Antibody variants against a bacterial toxin

A phenylalanine on one strand of the target, a bacterial toxin, lay among leucine and valine side chains in a hydrophobic patch. The site also took in an acidic loop and a short helix bearing an arginine and a lysine.

Target sequence: MDPVILGSARKHGISDDDMLHAYRNPIRVFDLDDLIMLVGPDESARLVEIGVAGSEGVDFIVHAMTARRRFLE

Starting antibody Fv: VH: QVQLQESGPGLVKPSQTLSLTCSFSGFSLSTLGMEVGWIRQPSGKGLEWLAHIDYADDKDYNPSLKSRLTISKDTSKNQVSLKITSVTAADTAVYFCAHDDLRHLDREYWGQGTLVTVSS VL: DIQMTQSTSSLSASVGDRVTITCRASQSIRKDLNWYQQKPGKAVKLLIYYASYLGSGVPSRFSGSGSGTDYTLTISSLQQEDFATYFCQQDYSLPLTFGQGTKLEIK

A model of the two together, with the target as the first chain:
């Protein structure tokens, strides 16, 4: 199932298509207690971080931005 | 149990700076996903979002008031503050703080509000 | 800015009635819409998030629906405690904006 993208995820200017590309192709996964942080490439191969929260059996993308150093190390 | 309580001056004269504090418990703004915002409601009118600040110190302001607003946090005291400069009668409202947690979309917590009147 | 319009500012109803409150966005907000309940002297309560999902502890008589620009909140059988003001709010883009509210009053 495709995730649902929320407005909180759009505030740093990552497009829906770039978020979905990273969501589908993660290279790192961090379990942060009820939030999953994915790091993956956008459609231009730049690394983004994607925060995912599950609710009612649906994945919500609640956060997205250029990947921060703490998630690349 | 999450709780938020607003405190403010009650009465402020025009042209002064309004300072508001949100004191909260049951969460920390240092925890990933946590956010606190300010909303106001003039008497008999709708709600107006003012600003929010999150765990990463990311701040957003309503652009209609942005030049007059400053939001800040003191994580050690579990407090978020809002300052509004150069107040006028249009700033008379009940001021609310509210907490959002990106990890739990089914929950949002509000304080009960504090009335601020701008009057000569 | 996205304007949220609740066309009805006040609505009268009786206990047991089915009540529908509407909210229209000035552009598509892709279901990123919340509903809130406000009663005097009480904290505002989240009722519905993402157009149709119930907030924690919210009774099942509340439901939400809609997409694009048009959204509704429905109370299937009105209870005494449901007399309040109801606000929609878009969470799609900043600035976050609210409808002006619909006050639900006893008939």
């Amino acid at each position: 199932m495709d995730p649902v993208i929320l407005g909180s995820a759009r505030k740093h200017g990552i497009s829906d298509d770039d978020m979905l590309h990273a969501y589908r192709n993660p290279i790192r996964v961090f379990d942060l207690d009820d939030l999953i942080m994915l790091v993956g490439p956008d459609e231009s191969a730049r690394l983004v971080e994607i925060g995912v929260a599950g609710s009612e059996g649906v994945d919500f993308i609640v956060h997205a931005m250029t990947a921060r150093r703490r998630f690349l190390e | 149990q999450v709780q938020l309580q607003e405190s403010g001056p009650g009465l402020v004269k025009p042209s002064q700076t309004l300072s508001l504090t949100c004191s909260f418990s049951g969460f920390s703004l240092s925890t990933l996903g946590m956010e606190v915002g300010w909303i106001r409601q003039p008497s008999g009118k709708g709600l107006e979002w003012l600003a929010h600040i999150d765990y990463a110190d990311d701040k957003d302001y309503n652009p209609s008031l942005k030049s007059r607003l400053t939001i800040s946090k003191d994580t050690s005291k579990n407090q978020v503050s809002l300052k509004i400069t150069s107040v006028t009668a249009a700033d008379t409202a009940v001021y609310f703080c509210a907490h959002d947690d990106l990890r739990h979309l089914d929950r949002e917590y509000w304080g009960q509000g504090t009335l601020v009147t701008v009057s000569s | 800015d996205i304007q949220m319009t609740q066309s009805t500012s006040s609505l009268s109803a009786s206990v047991g009635d089915r009540v529908t409150i509407t909210c229209r966005a000035s552009q598509s907000i892709r279901k990123d819409l919340n509903w809130y309940q406000q009663k005097p002297g009480k904290a505002v309560k989240l009722l519905i998030y993402y157009a149709s999902y119930l907030g924690s502890g919210v009774p099942s008589r509340f439901s939400g629906s809609g997409s694009g620009t048009d959204y509704t909140l429905t109370i299937s059988s009105l209870q005494q405690e449901d007399f309040a003001t109801y606000f929609c709010q878009q969470d799609y883009s900043l600035p976050l904006t609210f409808g002006q509210g619909t006050k639900l009053e006893i008939k």

All structures here were modelled, and every effect on binding was a computed judgment of the interface rather than a measurement. Antibody residues are marked heavy or light and numbered sequentially along each chain.

In the starting design, the first lead, heavy L105 and light Y50 lay against target L6 and F60. Heavy R103 and H104 met the acidic loop at target D33 and D34, while heavy D58 and D60 paired with target K11.

The first mutant combined light D32T in CDR-L1 with light D91E in CDR-L3, and was predicted to strengthen the interaction. Light T32 stayed against target L6 but gave up the hydrogen bond to the target G7 backbone. Light E91 and Y92 now bonded to that glycine backbone to backbone, which may have outweighed losses that included the salt bridge from light R30 to target D16. This mutant became the current lead.

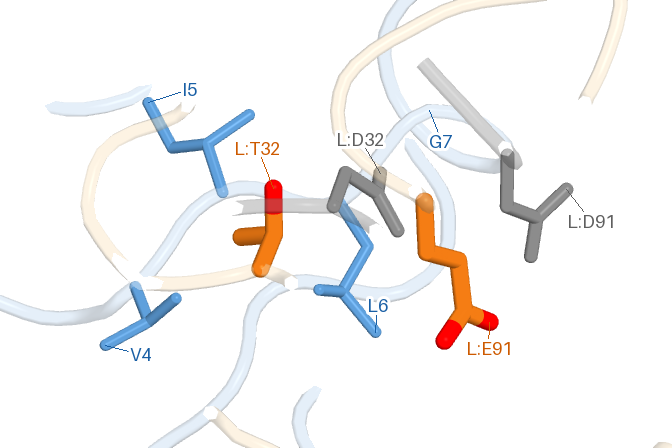
Light D32T and D91E beside target L6 and G7, with old side chains gray, new ones orange and target residues blue. The close-ups each come from a single predicted structure, whose polar contacts are dashed; only those that persist from model to model count as bonds in the text.

With heavy L105H and light Y49W and Y53T in place, predicted binding fell sharply. In CDR-H3, histidine kept the leucine's contact with target F60 but lost target L6 and V62, suggesting that a polar ring suited this hydrophobic patch poorly. Light W49, in the framework, traded a hydrogen bond to target S55 for packing, and the shorter light T53 no longer reached target V58 or F60.

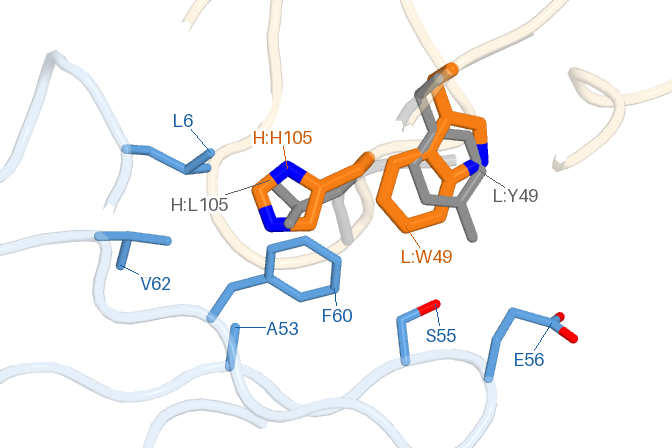
Heavy L105H and light Y49W with target L6, S55, F60 and V62.

Following heavy L32I and A56D with light Y53R and E91A, the target was expected to be bound about as well as by the current lead, which was retained. Heavy D56 in CDR-H2 gained a salt bridge to target R68. Light R53 in CDR-L2 paired with target E56 and hydrogen-bonded to target S55, but lost the tyrosine's contact with target F60. Heavy I32 and light A91 preserved the earlier contacts.

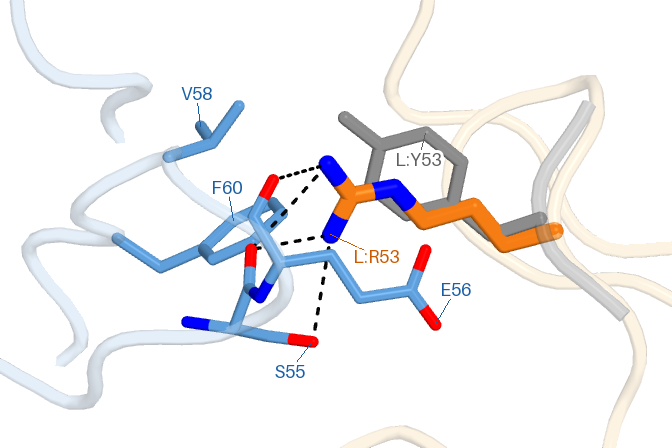
Light Y53R with target S55, E56, V58 and F60.

Benchmarked against the current lead, a mutant with only light Y53R and E91A ranked lower for predicted binding. Light A91 kept the backbone bond to target G7, while the arginine again exchanged packing on target F60 for a salt bridge to target E56. By inference, the two heavy replacements in the preceding mutant had offset the cost of this pair.

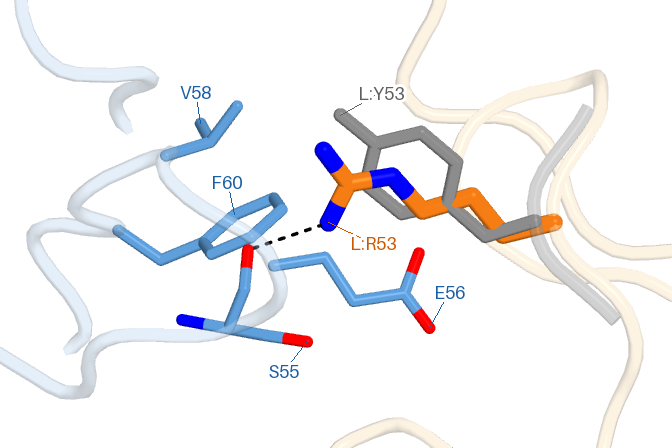
Light Y53R beside target S55, E56, V58 and F60.

The thing to know about heavy H104N with light T32D was that it greatly weakened the modelled interaction. The histidine in CDR-H3 had packed against target D34 and hydrogen-bonded to it, whereas asparagine hardly reached it. Neighbouring heavy R103 also lost its bond to the target D33 backbone, so the hold on the acidic loop seemed to loosen. Light D32 regained its bond to target G7 in place of packing on target L6.

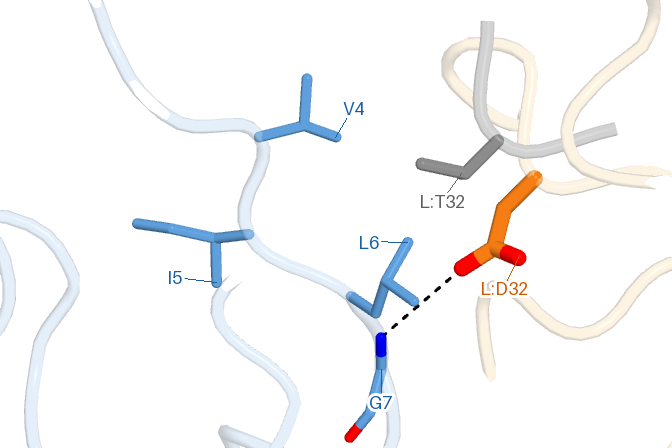
Light T32D with target V4, I5, L6 and G7.

With heavy D58T and L102Y and light Y50M and Y92H in place, computed binding dropped steeply. In the lead, heavy D58 had engaged target K11 and H12, heavy L102 target V62, light Y50 target V4 and F60, and light Y92 target G7 and R10. The mutant could not be placed reliably on the toxin, so its contacts offered no explanation.

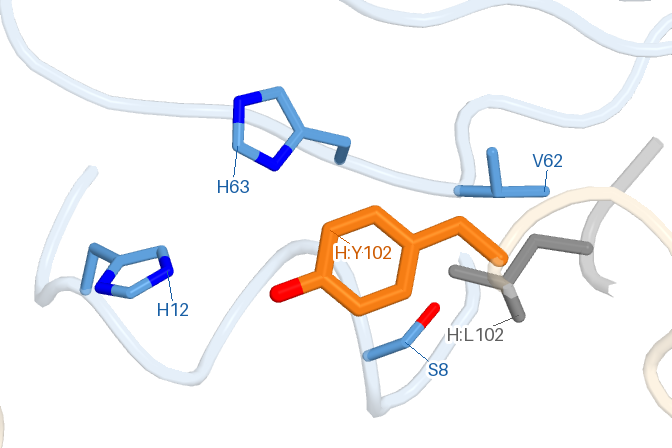
Heavy L102Y with target S8, H12, V62 and H63.

Following heavy H104N with light A51S and Y53R, the target was expected to be bound far less well than by the current lead. Heavy N104 had no stable hold on target D34, and heavy D58 lost its salt bridge to target K11. Light position 51 made no lasting contact before or after, and light R53 again favored target E56 over F60. Two large setbacks now shared heavy H104N, which pointed to the histidine without isolating it.

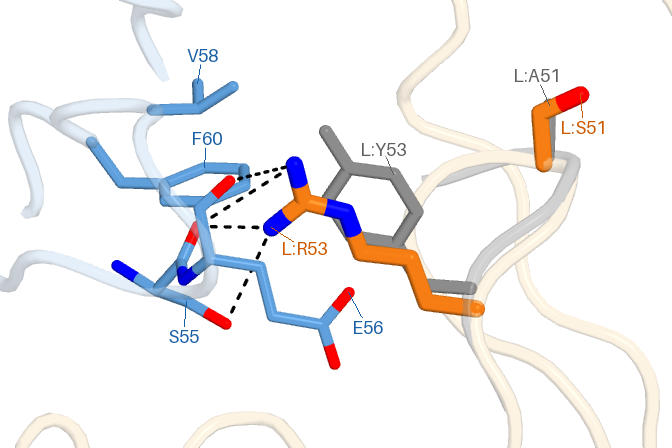
Light Y53R and A51S with target S55, E56, V58 and F60.

Set against the current lead, the mutant carrying heavy L32F and R103N with light Y50I ranked far lower for predicted binding. It removed an arginine that had paired with target D33 and lain along target D34 and L35, as well as a tyrosine ring that had covered target V4 and F60. The modelled arrangement was too uncertain to show what the new side chains did.

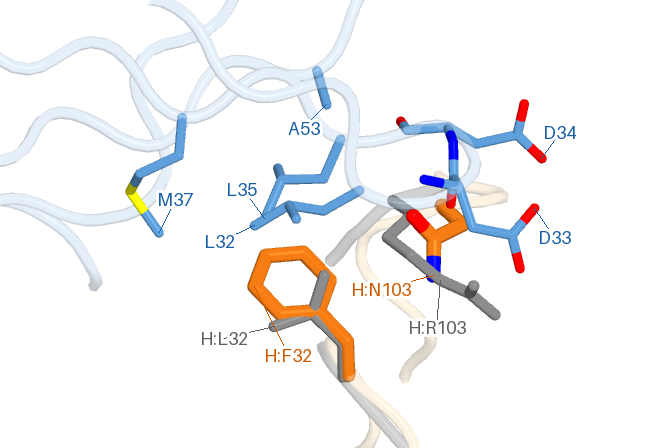
Heavy R103N and L32F, laid onto the earlier design's pose, with target L32, D33, D34 and L35.

Heavy L32R, Y55F and R103Y together were predicted to weaken the interaction severely. Heavy Y103 spread over target L35, A53, V62 and nearby residues, but gave up the salt bridge and backbone bond to target D33. Heavy R32 in CDR-H1 brought a positive charge close to target R70, and heavy F55 lost a faint contact with target R68. The added packing apparently could not make up for poorer charge matching.

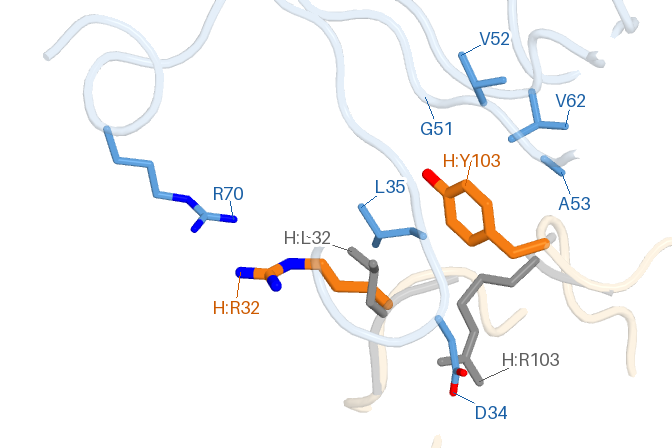
Heavy R103Y and L32R with target D34, L35, A53, V62 and R70.

With heavy L32I and E35G and light T32D and E91A in place, predicted binding rose. Light D32 bonded to the target G7 backbone again, light R30 recovered target D16 and light Y50 recovered target L6, while the backbone bonds from light positions 91 and 92 disappeared. Heavy I32 still touched target L32 but not L35, and heavy G35 removed an acid that had only grazed target K11. Shedding two carboxylates without firm charge partners may have helped, since burying such groups is costly. This mutant became the current lead.

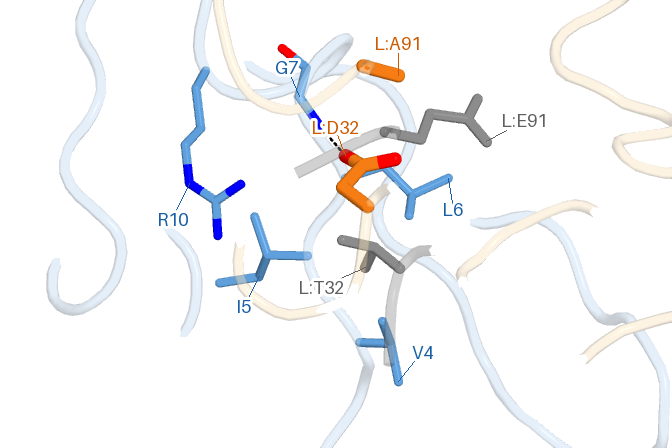
Light T32D and E91A with target L6, G7 and R10.

Following heavy H104R and light Y49G, the target was expected to be bound less well than by the current lead. Arginine formed a salt bridge to target D34 but lacked the histidine's packing, and glycine removed the hydrogen bond to target S55. Heavy L105 also slipped off target L6 and V62, so the cost may have extended to the hydrophobic patch.

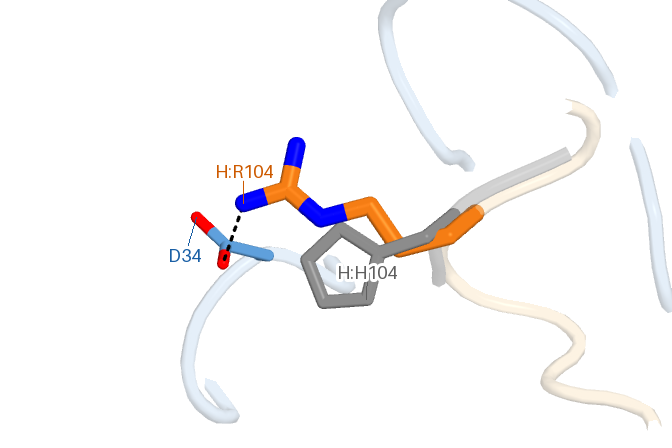
Heavy H104R with target D34.

Benchmarked against the current lead, heavy L105I with light Y53S and A91G ranked about equally for predicted binding and was not carried forward. Isoleucine kept target L6 and F60 and exchanged target V62 for S55, consistent with another aliphatic side chain fitting there. Light S53 replaced ring packing with a hydrogen bond to target E56, and light G91, like the alanine, only brushed target G7 and S8.

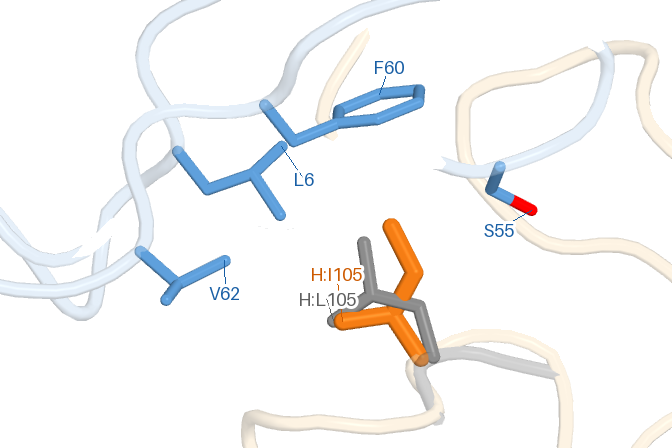
Heavy L105I with target L6, S55, F60 and V62.

The main point about heavy R103Q and L105N with light D32T was that the modelled interaction became much weaker. Glutamine still lay along target D34 and L35 but missed the target D33 backbone, asparagine kept only target L6, and threonine lost the bond to target G7. Heavy H104 also released target D34, and light Y49 released target S55. Both the acidic loop and the hydrophobic patch appeared less well held.

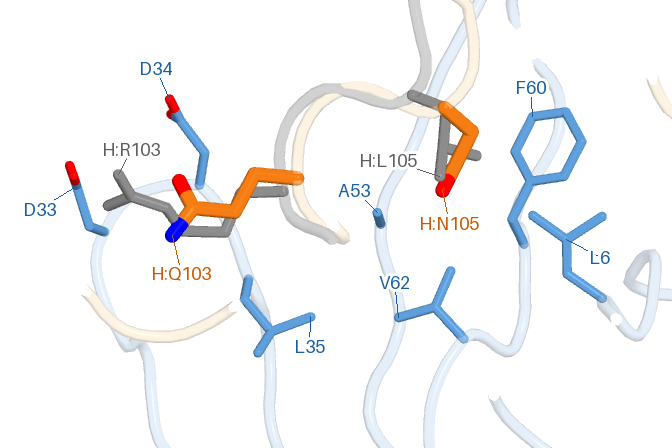
Heavy R103Q and L105N with target L6, D33, D34, L35 and F60.

With heavy D58S and L105G in place, predicted binding fell a long way. Serine, short and uncharged, lost the salt bridge to target K11 and the hydrogen bond to target H12. Glycine had no side chain to put against target L6, F60 and V62. Either loss could have driven the result.

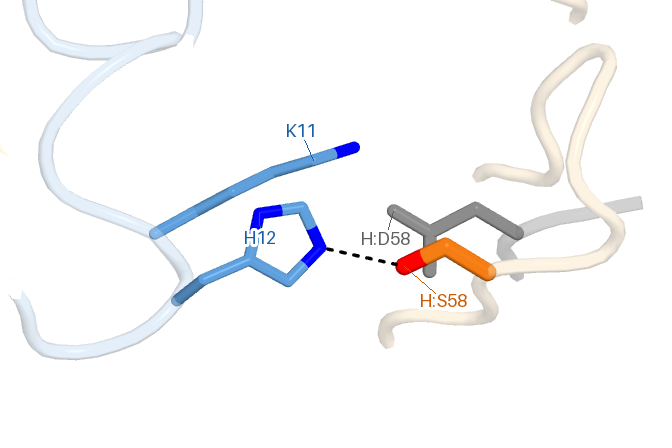
Heavy D58S with target K11 and H12.

Following heavy A56D and light R30Y, the target was expected to be bound about as well as by the current lead, which stayed in place. Heavy D56 again paired with target R68. In CDR-L1, the tyrosine removed a like charge near target R10, but also the salt bridge to target D16, and found no stable contact of its own. Gains and losses may have cancelled.

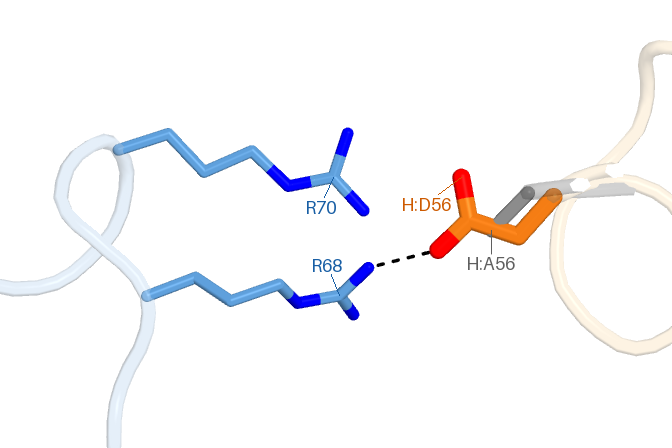
Heavy A56D with target R68 and R70.

Compared with the current lead, heavy D58E and L105I with light Y92A ranked higher for predicted binding. The longer glutamate kept the salt bridge to target K11 and the hydrogen bond to target H12, and added packing against that histidine. Heavy I105 held target L6 and F60 but not V62. Light A92 vacated target R10, which light R30 now packed against, and light Y53 reached target V58. No replacement could be credited alone, and all three were carried forward.

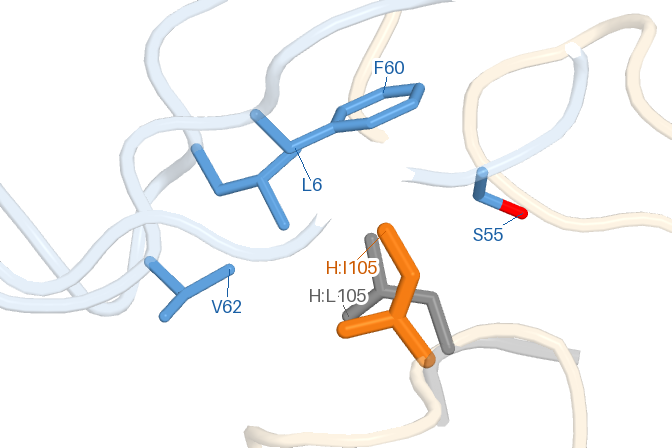
Heavy L105I beside target L6, S55, F60 and V62.

That mutant was the best overall, with a confidently modelled interface and predicted binding far above the start. It differed from the start by heavy L32I, E35G, D58E and L105I and light D91A and Y92A.

Final design: VH: QVQLQESGPGLVKPSQTLSLTCSFSGFSLSTIGMGVGWIRQPSGKGLEWLAHIDYADEKDYNPSLKSRLTISKDTSKNQVSLKITSVTAADTAVYFCAHDDLRHIDREYWGQGTLVTVSS VL: DIQMTQSTSSLSASVGDRVTITCRASQSIRKDLNWYQQKPGKAVKLLIYYASYLGSGVPSRFSGSGSGTDYTLTISSLQQEDFATYFCQQAASLPLTFGQGTKLEIK

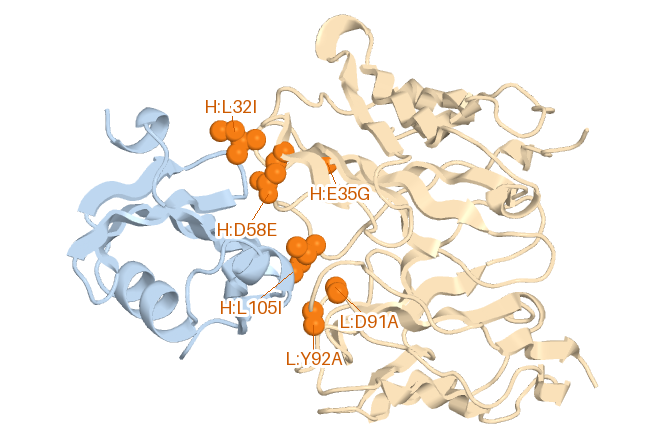
The whole final complex, with the target pale blue, the binder pale orange and side chains that differ from the start as orange spheres.

Because every mutant combined replacements, the preferences at single positions remained inferences. The predictions favored leucine or isoleucine at heavy 105 against target L6 and F60, with light Y50 on the same patch and light Y49 bonded to target S55. At the acidic loop they favored heavy R103 and H104, which combined hydrogen bonding with packing. Target K11 and H12 were best served by an acid at heavy 58, glutamate in the best design, supported by heavy D60. That design also had an aliphatic residue at heavy 32, small residues at light 91 and 92, and light D32 bonded to the target G7 backbone.

The predictions went against mutants with a polar residue or glycine at heavy 105, a short neutral residue at heavy 58, a positive charge near target R70, or any tested replacement of heavy R103, heavy H104, light Y49 or light Y50. New salt bridges to target D34, E56 or R68 never came with better predicted binding than the lead's.